Side-chain replacements in an antibody Fv against a bacterial 4,5-dioxygenase

The target is a bacterial 4,5-dioxygenase: MAINGFHAHVYFDEHTFSQAAALCQAAHQRFSIPMGHMHRKPVGPHPCWSCQLTLPRRLVGEVIPWLMASRNGLTVFVHGLSGDDLRDHTELVMWLGDSLPLDLSTFGLSP

The starting Fv, with its heavy chain (HC) and light chain (LC) each numbered sequentially: VH: EVTLKESGPALVKPTQTLTLTCTFSGFSLSDPNYGVGWIRQPPGKALEWLANIPFMDMKSYNPSLKNRLTISKDTSKNQVVLTMTNMDPVDTATYYCARVDEKGISVWGQGTMVTVSS VL: DIQMTQSPSSLSASVGDRVTITCLASEDIMKWLAWYQQKPGKAPKLLIYAASKLQSGVPSRFSGSGSGTDYTLTISSLQPEDFATYYCQQYYRASYTFGGGTKVEIK

This is the structural model for those sequences.
């Protein structure tokens, strides 16, 4: 199964909103990678406020170390893009910081 | 309602510096979801992106023009200013300011025609 | 810098025709692509974003598709108000680039 790229979701709340915005915009500028919307509510599987960065496969080796060094306490959820959303969010995952429970119900995982 | 309006000179002489001001309403550059960009279009030709300025002062410029462009903002006045040095007749175009966001270029100003001739 | 090659540069079509315009990116832009419509003397207007999502107020006869480097705008049944110039644009990188445009004219 080929991983064609990654999403990195920067998690935040009302107190860390400005810090997360600065991190995402810096990544966007430094690596010329797409930055999504700064969501002020949980969306999809994400348990809190978030902003998506889109990482091409060829840049992941540069972006992830930079995020490790620059996140300054923000949790960043990274996952692969394989075409299988459930696998992407359960198996192909990396957490920068403490992991958080995802809402997997959107992928058909109901207890 | 989101609006943007370009202002500046209609005529500029070769070698002079062009300064264009974008005045906008209905959004703020204190919101990290939004930025302002500038795009130009020579008469009868394709659109060409010039510069963006997001909520942070992390500007981006068209690489072929970056030595001639400066973009800045005044968030409290809802204004963005574009400066382009060493104008030449080939720079004759309609200049647009626009709101940029996760959809690309979501709202455009009406544009202002700038003619560069002696 | 990502080159956007748009084709055709112009086409002639009749009301009711299905029109297809293509856009090729010089590298994978991961669906971060927009389409704009521009009528003479007017500012461009956003039609499609994220390769396939319709902007609010845009008629459903417009659709976008594609992935990787290859993207397409389709007008399923051309209407008189659709005669315009269409531009694709990548916003994958901080440095935006446009295609050269496609002028859609009455046959």
């Amino acid at each position: 199964m080929a991983i064609n790229g990654f999403h990195a979701h920067v998690y935040f709340d009302e107190h860390t909103f400005s810090q997360a915005a600065a991190l995402c915009q810096a990544a966007h500028q430094r690596f010329s990678i797409p930055m999504g919307h700064m969501h002020r509510k949980p969306v999809g599987p994400h348990p809190c406020w978030s902003c998506q960065l889109t990482l091409p496969r060829r840049l992941v080796g540069e972006v992830i170390p930079w995020l490790m060094a620059s996140r300054n306490g923000l949790t960043v959820f990274v996952h692969g893009l394989s075409g299988d959303d459930l696998r992407d969010h359960t198996e192909l995952v990396m957490w920068l910081g403490d992991s958080l429970p995802l809402d997997l119900s959107t992928f058909g995982l109901s207890p | 309602e989101v609006t943007l309006k370009e202002s500046g000179p209609a005529l500029v002489k070769p070698t002079q510096t062009l300064t264009l001001t974008c005045t906008f309403s209905g959004f703020s550059l204190s919101d990290p979801n939004y930025g302002v960009g500038w795009i130009r279009q020579p008469p009868g030709k394709a659109l060409e992106w010039l510069a963006n300025i997001p909520f942070m002062d992390m500007k981006s410029y068209n690489p072929s023009l970056k030595n001639r462009l400066t973009i800045s903002k005044d968030t409290s006045k809802n204004q963005v200013v574009l400066t382009m040095t060493n104008m030449d007749p080939v720079d004759t175009a309609t200049y647009y300011c626009a709101r940029v966001d996760e959809k690309g270029i979501s709202v455009w100003g009406q544009g202002t025609m700038v003619t560069v001739s002696s | 810098d990502i080159q956007m090659t748009q084709s055709p540069s112009s086409l002639s079509a009749s009301v009711g025709d299905r029109v297809t315009i293509t856009c090729l990116a010089s590298e994978d832009i991961m669906k971060w692509l927009a389409w704009y419509q521009q009528k003479p003397g007017k500012a461009p207007k956003l039609l499609i974003y994220a390769a396939s999502k319709l902007q609010s107020g845009v008629p459903s006869r417009f659709s976008g598709s594609g992935s990787g480097t290859d993207y397409t705008l389709t007008i399923s049944s051309l209407q008189p108000e659709d005669f315009a110039t269409y531009y694709c644009q990548q916003y994958y990188r901080a440095s935006y680039t446009f295609g050269g445009g496609t002028k859609v004219e009455i046959k």

Every structure and every shift in binding described here is a computed prediction that no measurement has confirmed.

What does HC Met58Gln do to the starting design, the first baseline? In CDR-H2, the methionine lies against target Ala26 and Gln29, with a backbone hydrogen bond to the latter. Computed binding goes down, and the replacement is dropped. The variant has no reliable pose, so its contacts are unknown, but a polar amide may suit this spot less well than a nonpolar side chain.

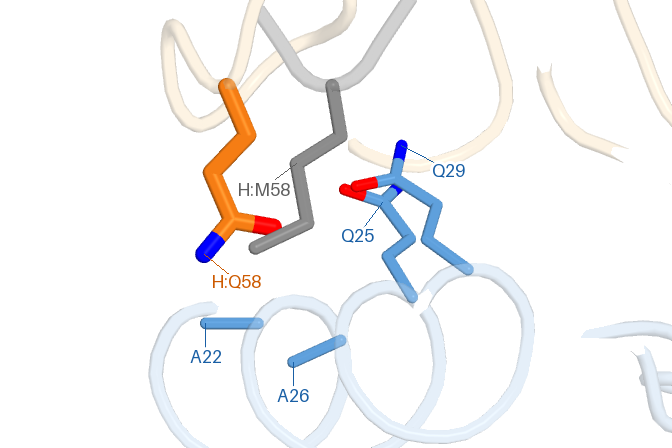
HC Met58Gln, with the old side chain gray, the new one orange, and target Ala22, Gln25, Ala26 and Gln29 blue. In every panel, a dashed line is a polar contact in that particular model; the description keeps to bonds found in a majority of the models.

How does HC Asn33Ser fare in CDR-H1? The asparagine touches target His37 and Met38 and hydrogen-bonds to the Met38 backbone. The variant ranks lower than the baseline, so asparagine stays. The new complex cannot be modelled with confidence, though serine may simply be too short to reach that backbone.

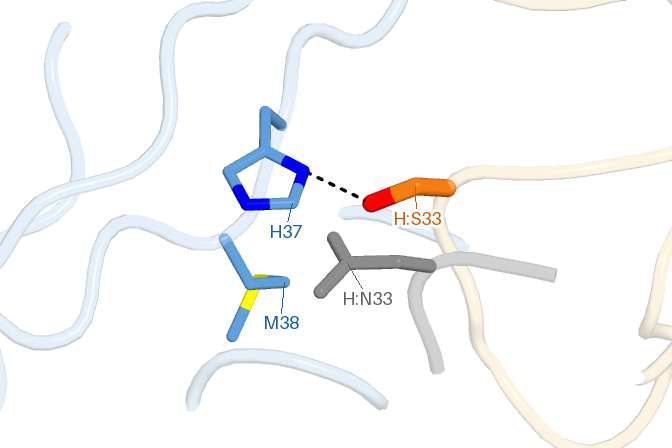
HC Asn33Ser beside target His37 and Met38.

What about HC Asn33Asp, which keeps the shape of the side chain lying against target His37 and Met38? Predicted binding is weaker, and the baseline stands. Again there is no trustworthy pose. Aspartate adds a charge and lacks the amide's hydrogen-bond donor, so this round and the serine round together suggest that the site prefers a neutral amide with asparagine's reach.

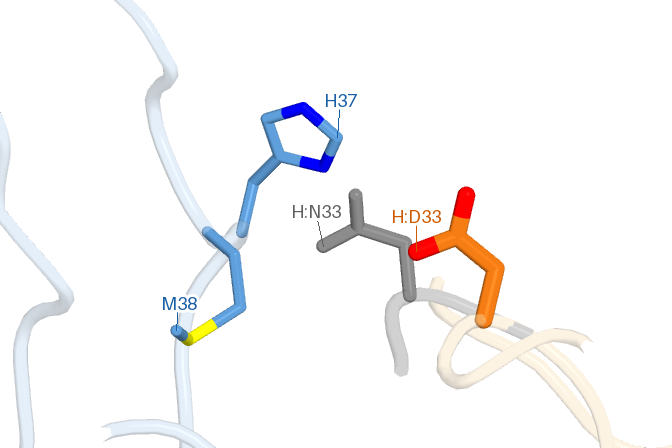
HC Asn33Asp with target His37 and Met38.

What happens with LC Met30Ile? This CDR-L1 methionine rests on Thr54 and Pro56 in a target strand. Computed binding goes down, and methionine is retained. The modelled placement is too uncertain to show new contacts. One possibility is that isoleucine, shorter and branched near the backbone, cannot follow the strand's surface as a flexible methionine can.

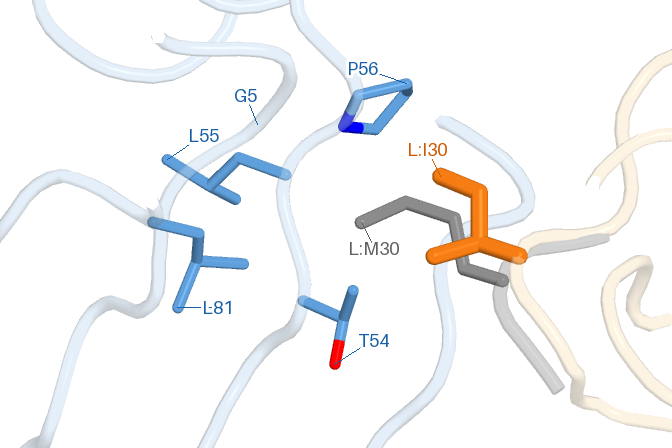
LC Met30Ile among target Gly5, Thr54, Leu55, Pro56 and Leu81.

How does HC Met58Phe compare, putting a ring where methionine meets target Ala26 and Gln29? Predicted binding is stronger, and this variant becomes the baseline. Phenylalanine lies against target Gln25 and Gln29, without the earlier backbone hydrogen bond. Elsewhere, LC Met30 picks up target Leu55, while LC Tyr92 loses target Pro56. Since glutamine ranks lower at the same position, a broad nonpolar face seems to be what suits this stretch of helix.

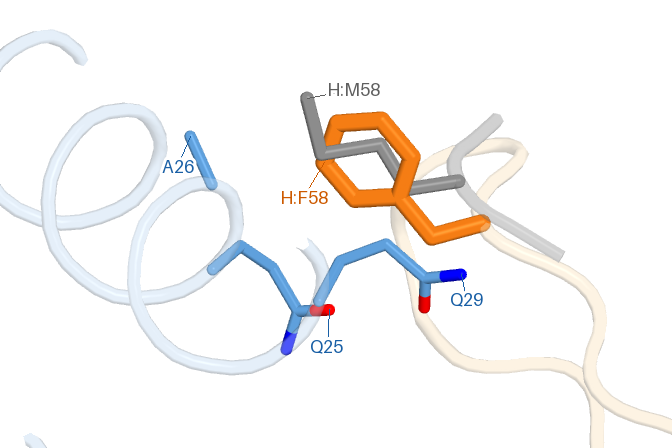
HC Met58Phe next to target Gln25, Ala26 and Gln29.

What is the effect of HC Pro54Tyr, also in CDR-H2? In the baseline, the proline only grazes target Gln25. Computed binding goes up, and the replacement is carried forward. Tyrosine makes fuller contact with that glutamine, probably because its ring spans a gap that proline leaves open. LC Tyr92 also regains target Pro56, LC Ala94 gains a backbone hydrogen bond to target Ser32, and LC Met30 loses target Leu55, so a shift in how the Fv sits may contribute.

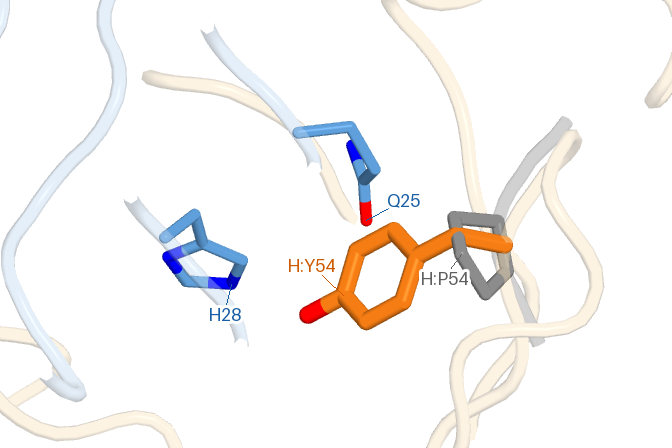
HC Pro54Tyr with target Gln25 and His28.

What follows from LC Arg93Leu in CDR-L3? The arginine sits close to target Arg58, which is also positively charged. Predicted binding is much weaker, and the baseline keeps arginine. Leucine removes the like-charge pairing but only brushes target Ser32. These contacts do not explain so large a loss. A long polar side chain may help through solvation or loop shape, and an apparent repulsion is evidently a poor guide on its own.

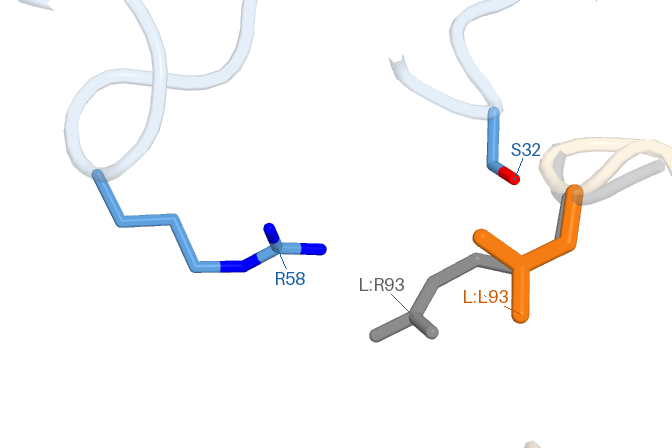
LC Arg93Leu near target Ser32 and Arg58.

Where does HC Glu102His rank? The CDR-H3 glutamate lies against Gly36 and His37 in a target loop. The variant ranks far lower and is set aside. Histidine touches the same residues, and the only contact lost is between LC Met30 and target Pro56, which leaves the size of the drop largely unexplained. The loop may prefer a flexible, negatively charged side chain to a mostly neutral ring.

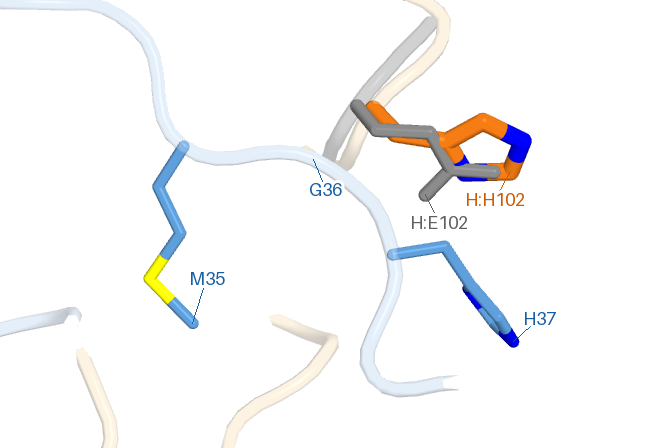
HC Glu102His alongside target Met35, Gly36 and His37.

How does the interface respond to HC Pro32Trp? This CDR-H1 proline nestles against Phe17 and Ala21 on a target helix. Computed binding goes down sharply, so proline remains. No dependable pose emerges for the variant. Tryptophan is plausibly too bulky for the space, and removing proline may also loosen a loop that its ring holds in shape.

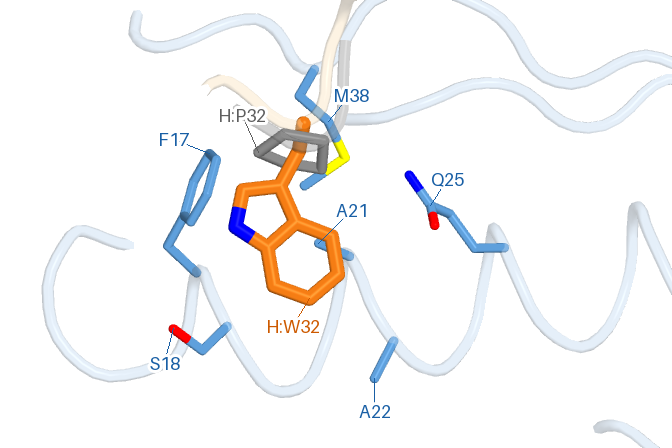
HC Pro32Trp with target residues including Phe17, Ala21, Gln25 and Met38.

What comes of LC Ala94Thr in CDR-L3? The alanine's link to the target is a backbone hydrogen bond with Ser32. Predicted binding is much stronger, giving a new baseline. Threonine keeps that bond, adds side-chain hydrogen bonding to the same serine, and fits against target His28 and Ser32. HC Pro32 also gains contact with target Met38. The likely advantage is that threonine supplies both a hydroxyl and extra packing surface where the backbone already holds it close to the target.

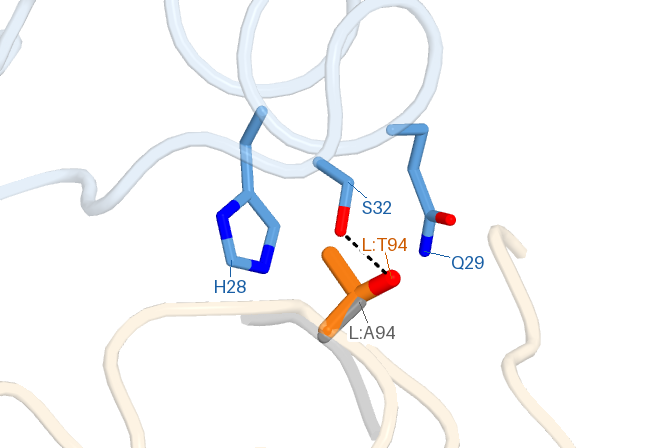
LC Ala94Thr beside target His28, Gln29 and Ser32.

What does LC Tyr92Asp do in the same loop? The tyrosine contacts target Pro34 and Pro56. The variant ranks far lower, and the replacement is discarded. Aspartate keeps only target Pro34, while HC Pro32 loses target Met38 and LC Met30 gains target Gly5. Aromatic rings stack well on prolines, and a short carboxylate probably cannot stand in for that surface, even with target Arg58 in the neighborhood.

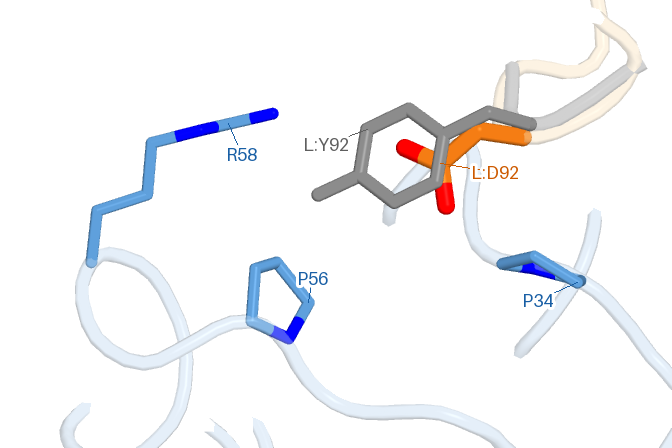
LC Tyr92Asp with target Pro34, Pro56 and Arg58.

How does LC Trp32Tyr compare with the baseline? The CDR-L1 tryptophan rests against target Pro34 and Thr54 and hydrogen-bonds to the threonine. Predicted binding is about the same, and tryptophan stays. Tyrosine reproduces both the packing and the hydrogen bond, which suggests that either aromatic ring, with its polar group, can do this job.

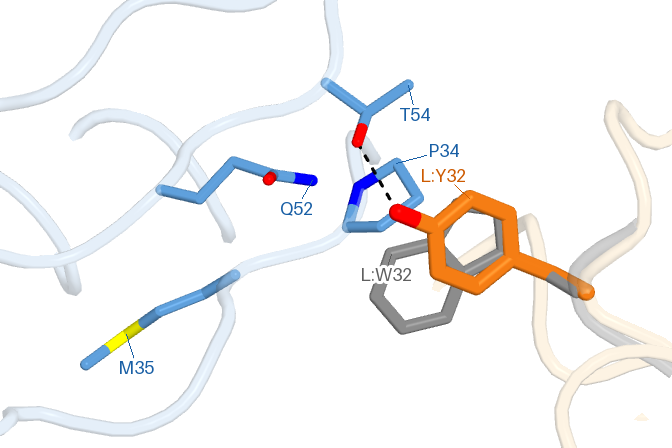
LC Trp32Tyr among target Pro34, Met35, Gln52 and Thr54.

And LC Tyr92Phe, which takes the hydroxyl off the ring touching target Pro34 and Pro56? Computed binding goes up, and phenylalanine joins the baseline. The ring still meets both prolines, and LC Met30 now also reaches target Gly5 and Leu55. Read alongside the aspartate round, this points to the nonpolar ring as the useful part. The hydroxyl may cost more to strip of water than it returns in contacts.

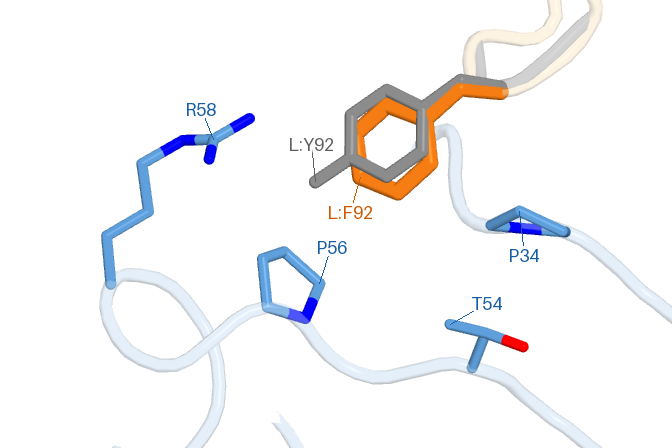
LC Tyr92Phe near target Pro34, Thr54, Pro56 and Arg58.

What happens with HC Met56His in CDR-H2? The methionine lies along target Ala22 and Gln25. Predicted binding is far weaker, so the baseline is unchanged. Histidine keeps target Ala22, but both it and HC Tyr54 lose target Gln25, and LC Met30 loses target Gly5 and Leu55. A stiffer, more polar side chain probably fits the helix poorly and disturbs the packing around it.

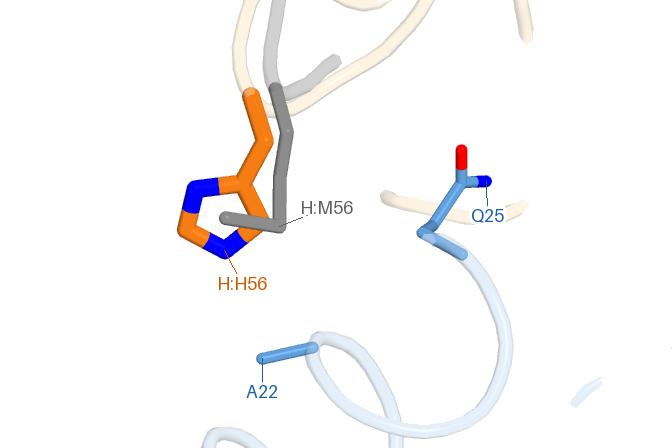
HC Met56His beside target Ala22 and Gln25.

Where does LC Arg93Lys leave things, given that the arginine sits near the like charge of target Arg58? Computed binding is essentially unchanged, and arginine is kept. Lysine puts its own positive charge near the same target residue. Set against the large loss with leucine, this suggests that a long, positively charged side chain suits the position, although the contacts do not show why.

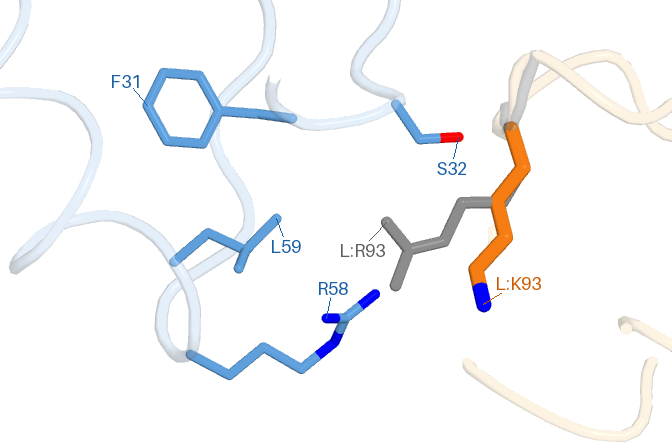
LC Arg93Lys with target Phe31, Ser32, Arg58 and Leu59.

The best design overall carries HC Pro54Tyr/Met58Phe and LC Tyr92Phe/Ala94Thr. It ranks far higher than the start, and its interface is predicted with confidence.

Its sequence is: VH: EVTLKESGPALVKPTQTLTLTCTFSGFSLSDPNYGVGWIRQPPGKALEWLANIYFMDFKSYNPSLKNRLTISKDTSKNQVVLTMTNMDPVDTATYYCARVDEKGISVWGQGTMVTVSS VL: DIQMTQSPSSLSASVGDRVTITCLASEDIMKWLAWYQQKPGKAPKLLIYAASKLQSGVPSRFSGSGSGTDYTLTISSLQPEDFATYYCQQYFRTSYTFGGGTKVEIK

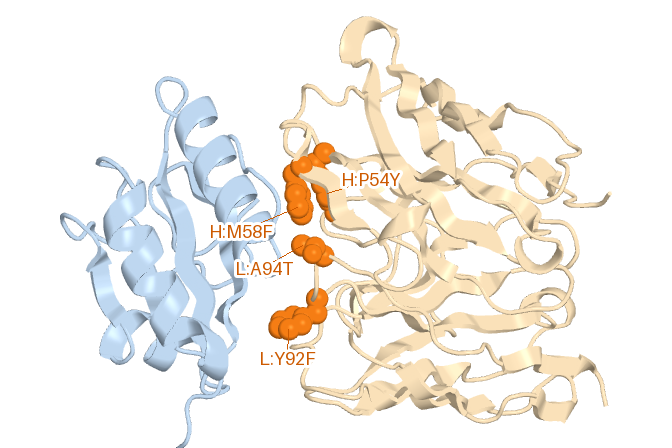
The whole final complex, with the target pale blue, the binder pale orange and the side chains that differ from the start as orange spheres.

Along the target helix from Phe17 to Gln29, the predictions favor nonpolar and aromatic cover. HC Tyr54, Phe55, Met56 and Phe58 gather around target Gln25, with rings preferred at HC 54 and 58 and flexible methionine at HC 56, while compact HC Pro32 fits beside target Phe17 and Ala21. At target Pro34 and the strand from Thr54 to Pro56, they favor a plain aromatic ring at LC 92, methionine at LC 30, and a ring that can hydrogen-bond, tryptophan or tyrosine, at LC 32.

Elsewhere along the target's loops, the predictions favor well-placed polar groups. Threonine at LC 94, bonding to target Ser32, brings the largest predicted gain. Asparagine at HC 33 bonds to the backbone of target Met38, and glutamate at HC 102 lies by target Gly36 and His37. Near target Arg58, LC 93 accepts arginine or lysine, and LC Glu27 forms a salt bridge whose contribution is untested.

The predictions argue against glutamine at HC 58, histidine at HC 56 or 102, tryptophan at HC 32, serine or aspartate at HC 33, isoleucine at LC 30 and aspartate at LC 92. They also disfavor leucine at LC 93, even though it removes a like charge from the interface.